A lone histidine stands on a helix at one end of a surface patch on DegU, a transcriptional regulatory protein from Bifidobacterium bohemicum. That patch is the target site, and the binder is a nanobody. Every structure and outcome here is computed rather than measured.

Target: MRTPQLIAAIHSVAQGDAILTPRVTRQVIERGVPRALPAAQREHIRALFSTLSPREADIARLIADGLSNAEIADRLVIQQASVRRNVSRILAKLGLRDRVQIAVEWYRSGM

Starting nanobody: QVQLAESGGGLVQAGGSLRLSCAASGRTDSIKFMGWFRQAPGKERDFVAGIDLGDGSTYYADSVKGRFTITRDNYKNTLYLQMDSLKPEDTAVYYCKGQLKRDNPNIADSVWGQGTLVTVSS

Co-folded model of the target and the binder:
Amino acid sequence: MRTPQLIAAIHSVAQGDAILTPRVTRQVIERGVPRALPAAQREHIRALFSTLSPREADIARLIADGLSNAEIADRLVIQQASVRRNVSRILAKLGLRDRVQIAVEWYRSGM
Amino acid sequence: QVQLAESGGGLVQAGGSLRLSCAASGRTDSIKFMGWFRQAPGKERDFVAGIDLGDGSTYYADSVKGRFTITRDNYKNTLYLQMDSLKPEDTAVYYCKGQLKRDNPNIADSVWGQGTLVTVSS
């Protein structure tokens, strides 16, 4: 049974302790974990992605590519604290609960 | 391809008004979202106002709500930003952005204008 392990992985990624891989992201989308947003709300969130600053968009993309906060900080040559602040701003702009939802909605917007 | 051209920037006193224009040309039917971003000296470019071209919904940064109004002339493919009650902190280069698709916010599918300078003096 892989569902409890998937849930644990999602929680670890939400804390920034683990990497959200394309395989885990696909499993989350296919199984609806975390819960998929209603279709109208997803269209609204897609519009909200267009309100991200270039920095916020870069960070959102790297989250969707499966990078941890430490890896994002290294890639962009900024402090981990700065990454965390940007993730919080992205979540607030998009009305999302955690970084896993950023990755899920990113992939769904690309569909 | 799509090109964007901003105009209407300039020097204005605090409390004054300006209207920015962004003319879109090329394959404008591919644009799904249009908006304004601004970059003040020493700061990163950040969102000001935008409009979803599908359903007409408008979006504003908290710092400009009630003072700025975004509108679009579908006939001329032109986006407008009416800026009222201007403050010195509104001083920035204002950039028009066009989002061509909504897939994967969306590295390859944004276009930007050259920017127009707005200076608000006290």

Numbering is sequential along each chain, not by an antibody scheme. Initially, binder Phe33 lies against target Ala47 and Ser50, binder Tyr59 hydrogen-bonds to target His44, and framework residues cover target Thr51 through Arg55. Each mutant is built from and compared with the reference, the best design so far.

What happens with K101P and R102T, neighbours in the binder's CDR3 loop?

Prediction: The predicted effect is strongly negative. Binder Lys101 has no steady partner, while Arg102 rests against target Arg46. The mutant cannot be placed reliably. Proline may distort the loop, or threonine may be too short to keep that contact.

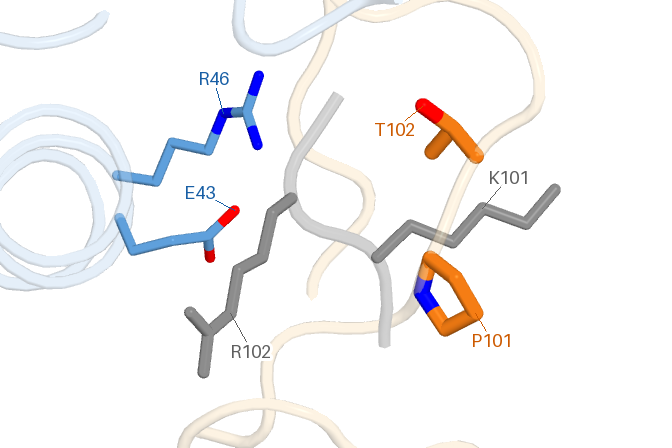
K101P and R102T are overlaid on the reference pose near target Glu43 and Arg46, with old side chains gray, new ones orange and target residues blue. Only one of the repeated predictions is pictured each time, with dashes for its possible hydrogen bonds; the description keeps to bonds found in a majority of the models.

What about K101N alone?

Prediction: This edit is predicted to be neutral and is not kept. Neither lysine nor asparagine makes lasting contact with the target here, so the charge seems dispensable.

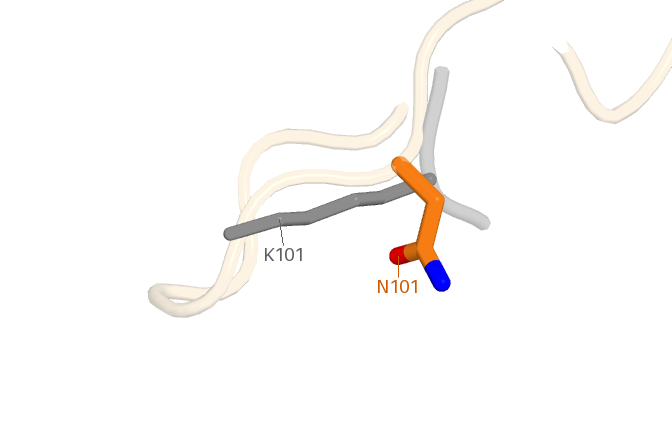
K101N is shown with no target residue close enough to draw.

How does K32Y in CDR1 fare?

Prediction: It is predicted to be strongly deleterious. Binder Lys32 has no steady target contact to lose, and the tyrosine mutant has no dependable pose, so the contacts leave this unexplained.

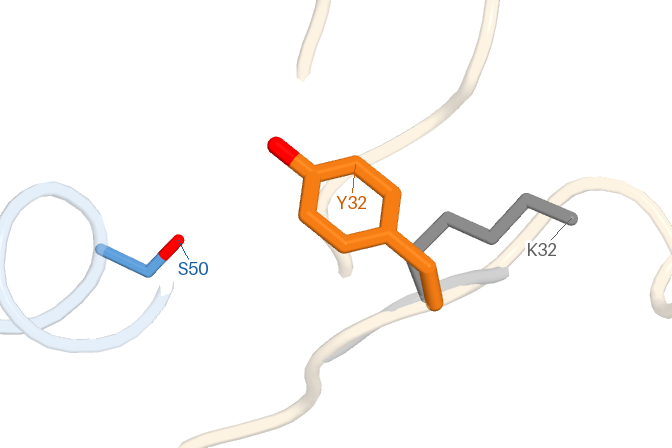
K32Y is overlaid on the reference pose near target Ser50.

And F33V, one position along?

Prediction: The predicted effect is large and negative. Binder Phe33 covers target Ala47 and Ser50, small residues that let a flat ring approach the helix. Valine probably cannot fill that space, and the mutant's placement is uncertain.

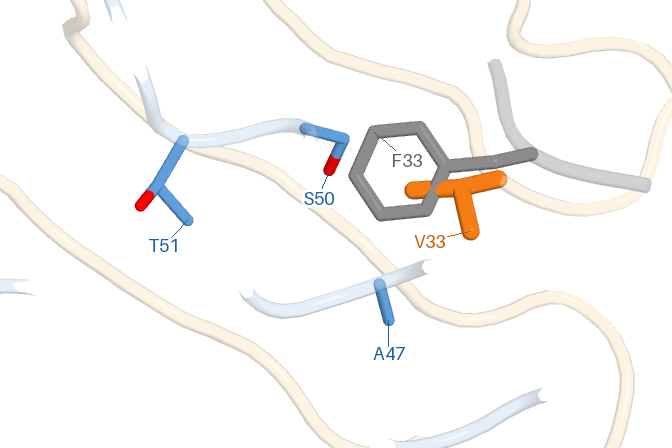
F33V appears beside target Ala47, Ser50 and Thr51.

What if F33Y comes with P105R in CDR3?

Prediction: The pair is predicted to be deleterious. Binder Tyr33 keeps the ring's contacts, adds target Arg46 and hydrogen-bonds to target Glu43, but binder Arg102 loses its contact with Arg46. Binder position 105 shifts from grazing target Trp106 and Ser109 to grazing Gly110 and Met111. An added hydrogen bond does not guarantee a net gain.

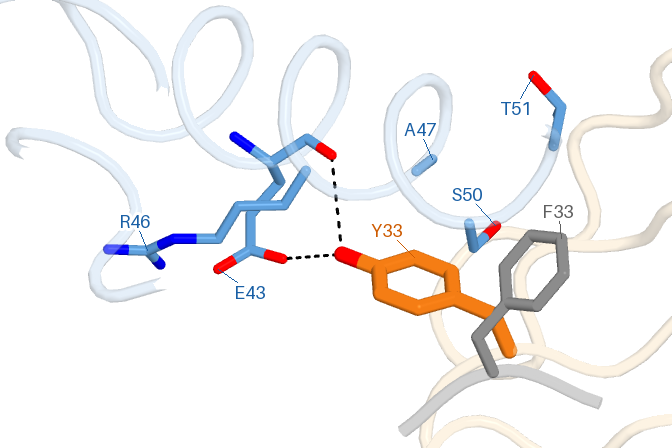
F33Y is shown with target Glu43, Arg46, Ala47, Ser50 and Thr51.

What do Q99S and P105Q do together in CDR3?

Prediction: Their predicted effect is strongly negative. Binder Gln99 only brushes target Ser50, and binder Pro105 is similarly peripheral, yet no convincing complex emerges. Losing proline's rigidity might matter, although this mutant cannot separate the edits.

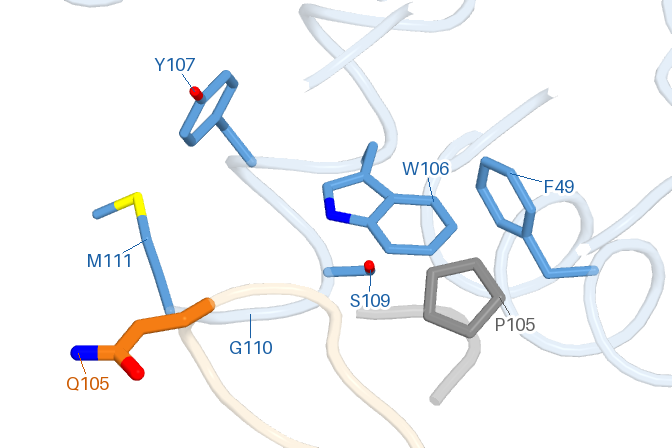
P105Q is overlaid on the reference pose near target residues including Trp106, Ser109 and Met111.

How about F33L with Y59I in CDR2?

Prediction: This mutant is predicted to be strongly deleterious. Besides its hydrogen bond, binder Tyr59 lies across target His44, Ala47, Leu48 and Thr51. With both rings replaced by branched side chains, the pose is unreliable, suggesting that hydrophobicity alone is insufficient.

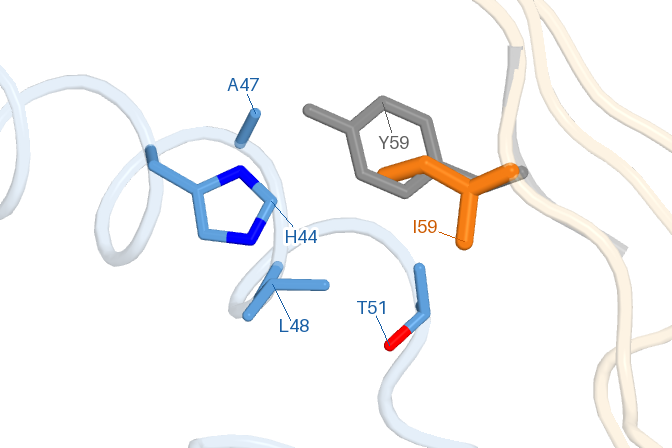
Y59I appears with target His44, Ala47, Leu48 and Thr51.

What comes of Y59Q plus D103S in CDR3?

Prediction: A strongly negative effect is predicted. Binder Asp103 merely skims target Ser109 and Gly110, making the loss of Tyr59 the likelier, though unproven, cause. Glutamine can hydrogen-bond but lacks a broad ring, and the mutant finds no clear placement.

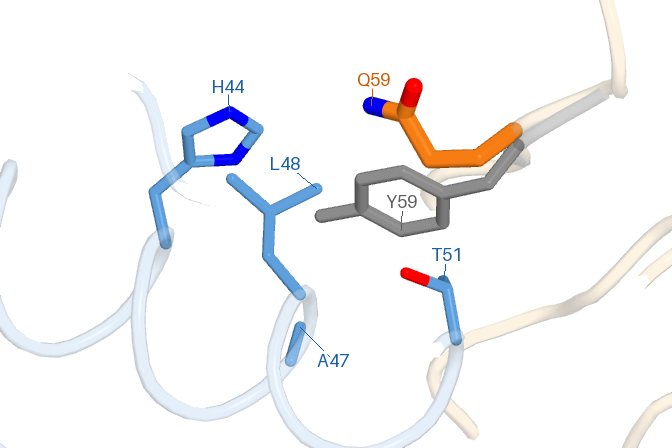
Y59Q is overlaid on the reference pose beside target His44, Ala47, Leu48 and Thr51.

How do the aromatic exchanges F33W and Y59F turn out?

Prediction: Together they are predicted to be strongly deleterious. Phenylalanine lacks the hydroxyl for bonding to target His44, and tryptophan may crowd target Ala47 and Ser50. Without a trustworthy pose, either explanation remains possible.

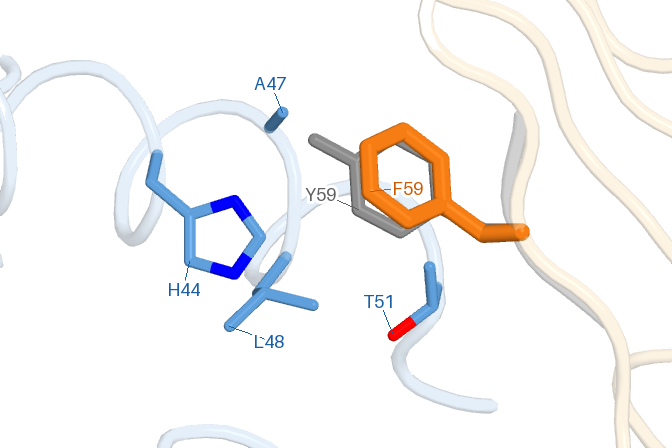
Y59F is overlaid on the reference pose beside target His44, Ala47, Leu48 and Thr51.

What about F33Y with N104P in CDR3?

Prediction: The predicted effect is negative. Binder Tyr33 keeps target Ala47 and Ser50 and adds Arg46, which binder Arg102 again loses. Binder position 104 gives up a faint contact with target Gly110, while binder Ile107 gains target Met111. Tyr33 may displace Arg102 in both F33Y mutants, but neither isolates that edit.

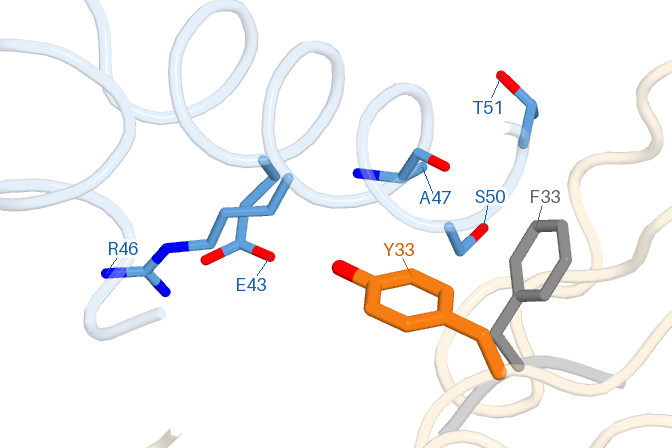
F33Y is drawn among target Glu43, Arg46, Ala47, Ser50 and Thr51.

What happens when D52L in CDR2 accompanies K101N?

Prediction: The pair is predicted to be beneficial, and this mutant becomes the reference. Binder Asp52 hardly reaches target Ala47, whereas Leu52 rests against target Glu43. New hydrogen bonds join binder Gln99 to target Ser50 and binder Arg102 to the backbone of target Met111. Binder Asn101 still has no steady partner and is neutral alone, so D52L probably drives the gain, perhaps by replacing a negative charge near Glu43 with nonpolar surface.

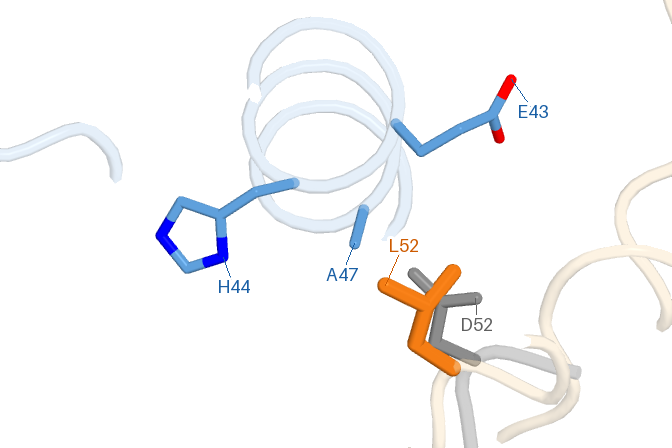
D52L appears with target Glu43, His44 and Ala47.

How does this reference respond to K32Y with N104R?

Prediction: The predicted effect is positive, and both edits carry forward. Binder Lys32 only grazes target Glu43, but Tyr32 lies against target Arg46, a common pairing of ring and arginine. Binder Asn101 now hydrogen-bonds to that arginine, binder Gln99 loses its bond to target Ser50, and binder position 104 remains without steady contact. Since K32Y alone is predicted to harm the starting design, its value apparently depends on N104R or the earlier edits.

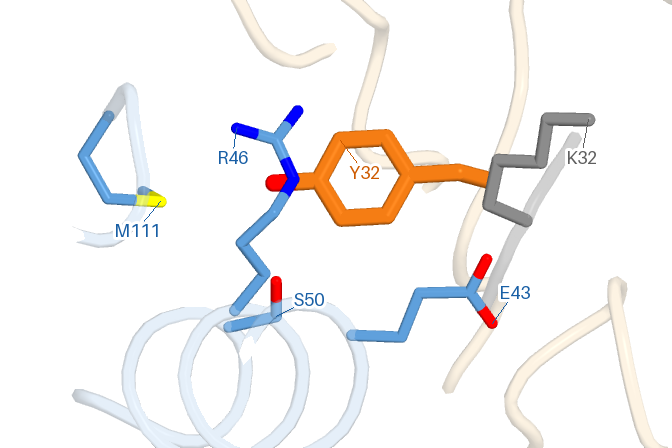
K32Y is shown with target Glu43, Arg46, Ser50 and Met111.

What does G54I do in CDR2?

Prediction: It is predicted to be neutral, so the reference stands. Isoleucine turns binder Gly54's marginal contact with target Glu43 into closer packing, which seems to add little.

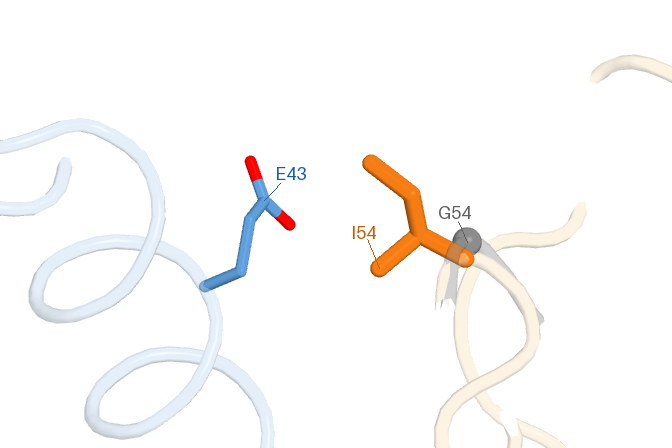
G54I is drawn beside target Glu43.

And F33A in CDR1?

Prediction: Alanine is predicted to be strongly deleterious. Its methyl group presumably cannot replace the ring over target Ala47 and Ser50, and the complex becomes poorly defined, as with valine.

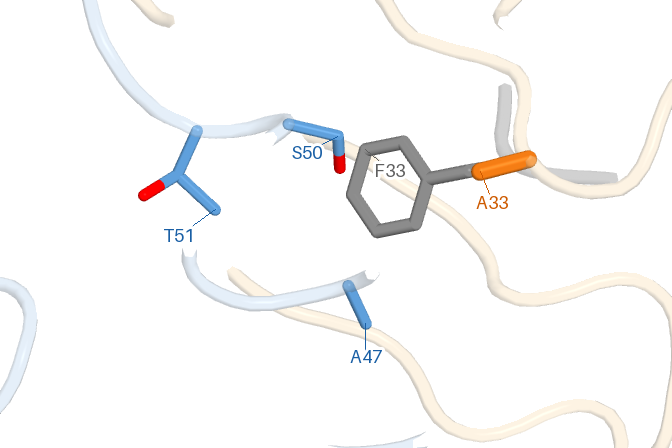
F33A appears beside target Ala47, Ser50 and Thr51.

How does Q99S fare by itself?

Prediction: The edit is predicted to be beneficial and joins the reference. Binder Gln99 leans on target Ser50, whereas Ser99 hydrogen-bonds to it, perhaps because a short side chain fits the gap better. The earlier result with P105Q may therefore reflect that partner edit or the different background.

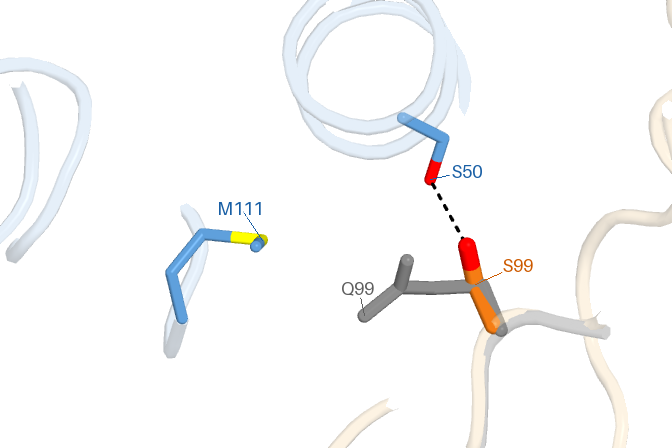
Q99S is shown with target Ser50 and Met111.

What follows from G54Q and Y59E, both in CDR2?

Prediction: Their predicted effect is negative, and neither is kept. Binder Gln54 reaches target Glu43, where glycine has no steady contact. Binder Glu59 touches only target Thr51, giving up tyrosine's hydrogen bond to target His44 and its packing across His44, Ala47 and Leu48. That loss probably outweighs the gain.

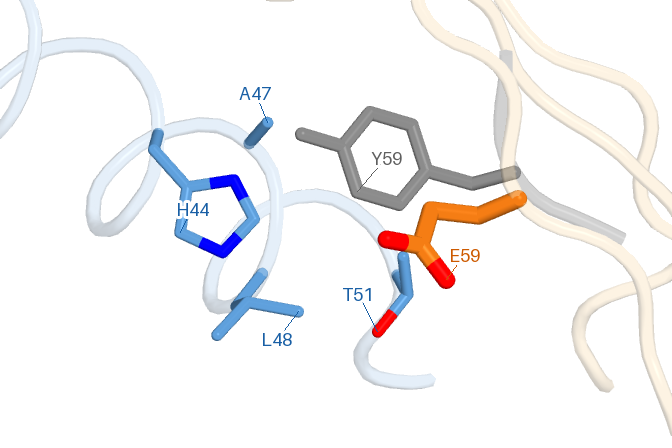
Y59E appears with target His44, Ala47, Leu48 and Thr51.

The best design carries K32Y, D52L, Q99S, K101N and N104R. Their combined predicted effect relative to the start is strongly positive, and the interface is modelled with confidence.

Final nanobody: QVQLAESGGGLVQAGGSLRLSCAASGRTDSIYFMGWFRQAPGKERDFVAGILLGDGSTYYADSVKGRFTITRDNYKNTLYLQMDSLKPEDTAVYYCKGSLNRDRPNIADSVWGQGTLVTVSS

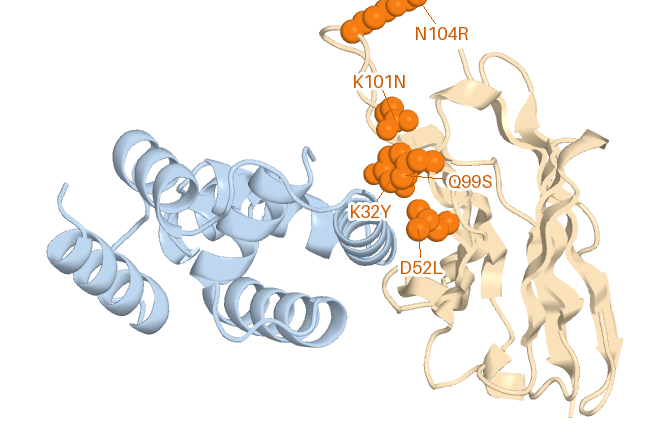
The whole final complex shows the target in pale blue, the binder in pale orange and the changed side chains as orange spheres.

Against this target, the predictions favor two binder rings along the helix: Phe33 over target Ala47 and Ser50, and Tyr59 over target His44, Ala47 and Leu48. Around them, they favor a nonpolar binder Leu52 beside target Glu43 and a small, polar binder Ser99 bonding to target Ser50, whose backbone also bonds to binder Lys97. Binder Tyr32 and Asn101 engage target Arg46, though they are favored only in combination with other edits.

The binder's framework, untested by edits, supplies the rest: Phe37 and Phe47 meet target Thr51, Arg45 and Trp112 meet target Pro54, and Asp46 forms a salt bridge with target Lys93.

The clearest thing to avoid is shrinking binder Phe33. The predictions also disfavor every mutant that otherwise replaces it, changes binder Tyr59, or adds or removes a CDR3 proline, although those edits all come in pairs and cannot be blamed individually.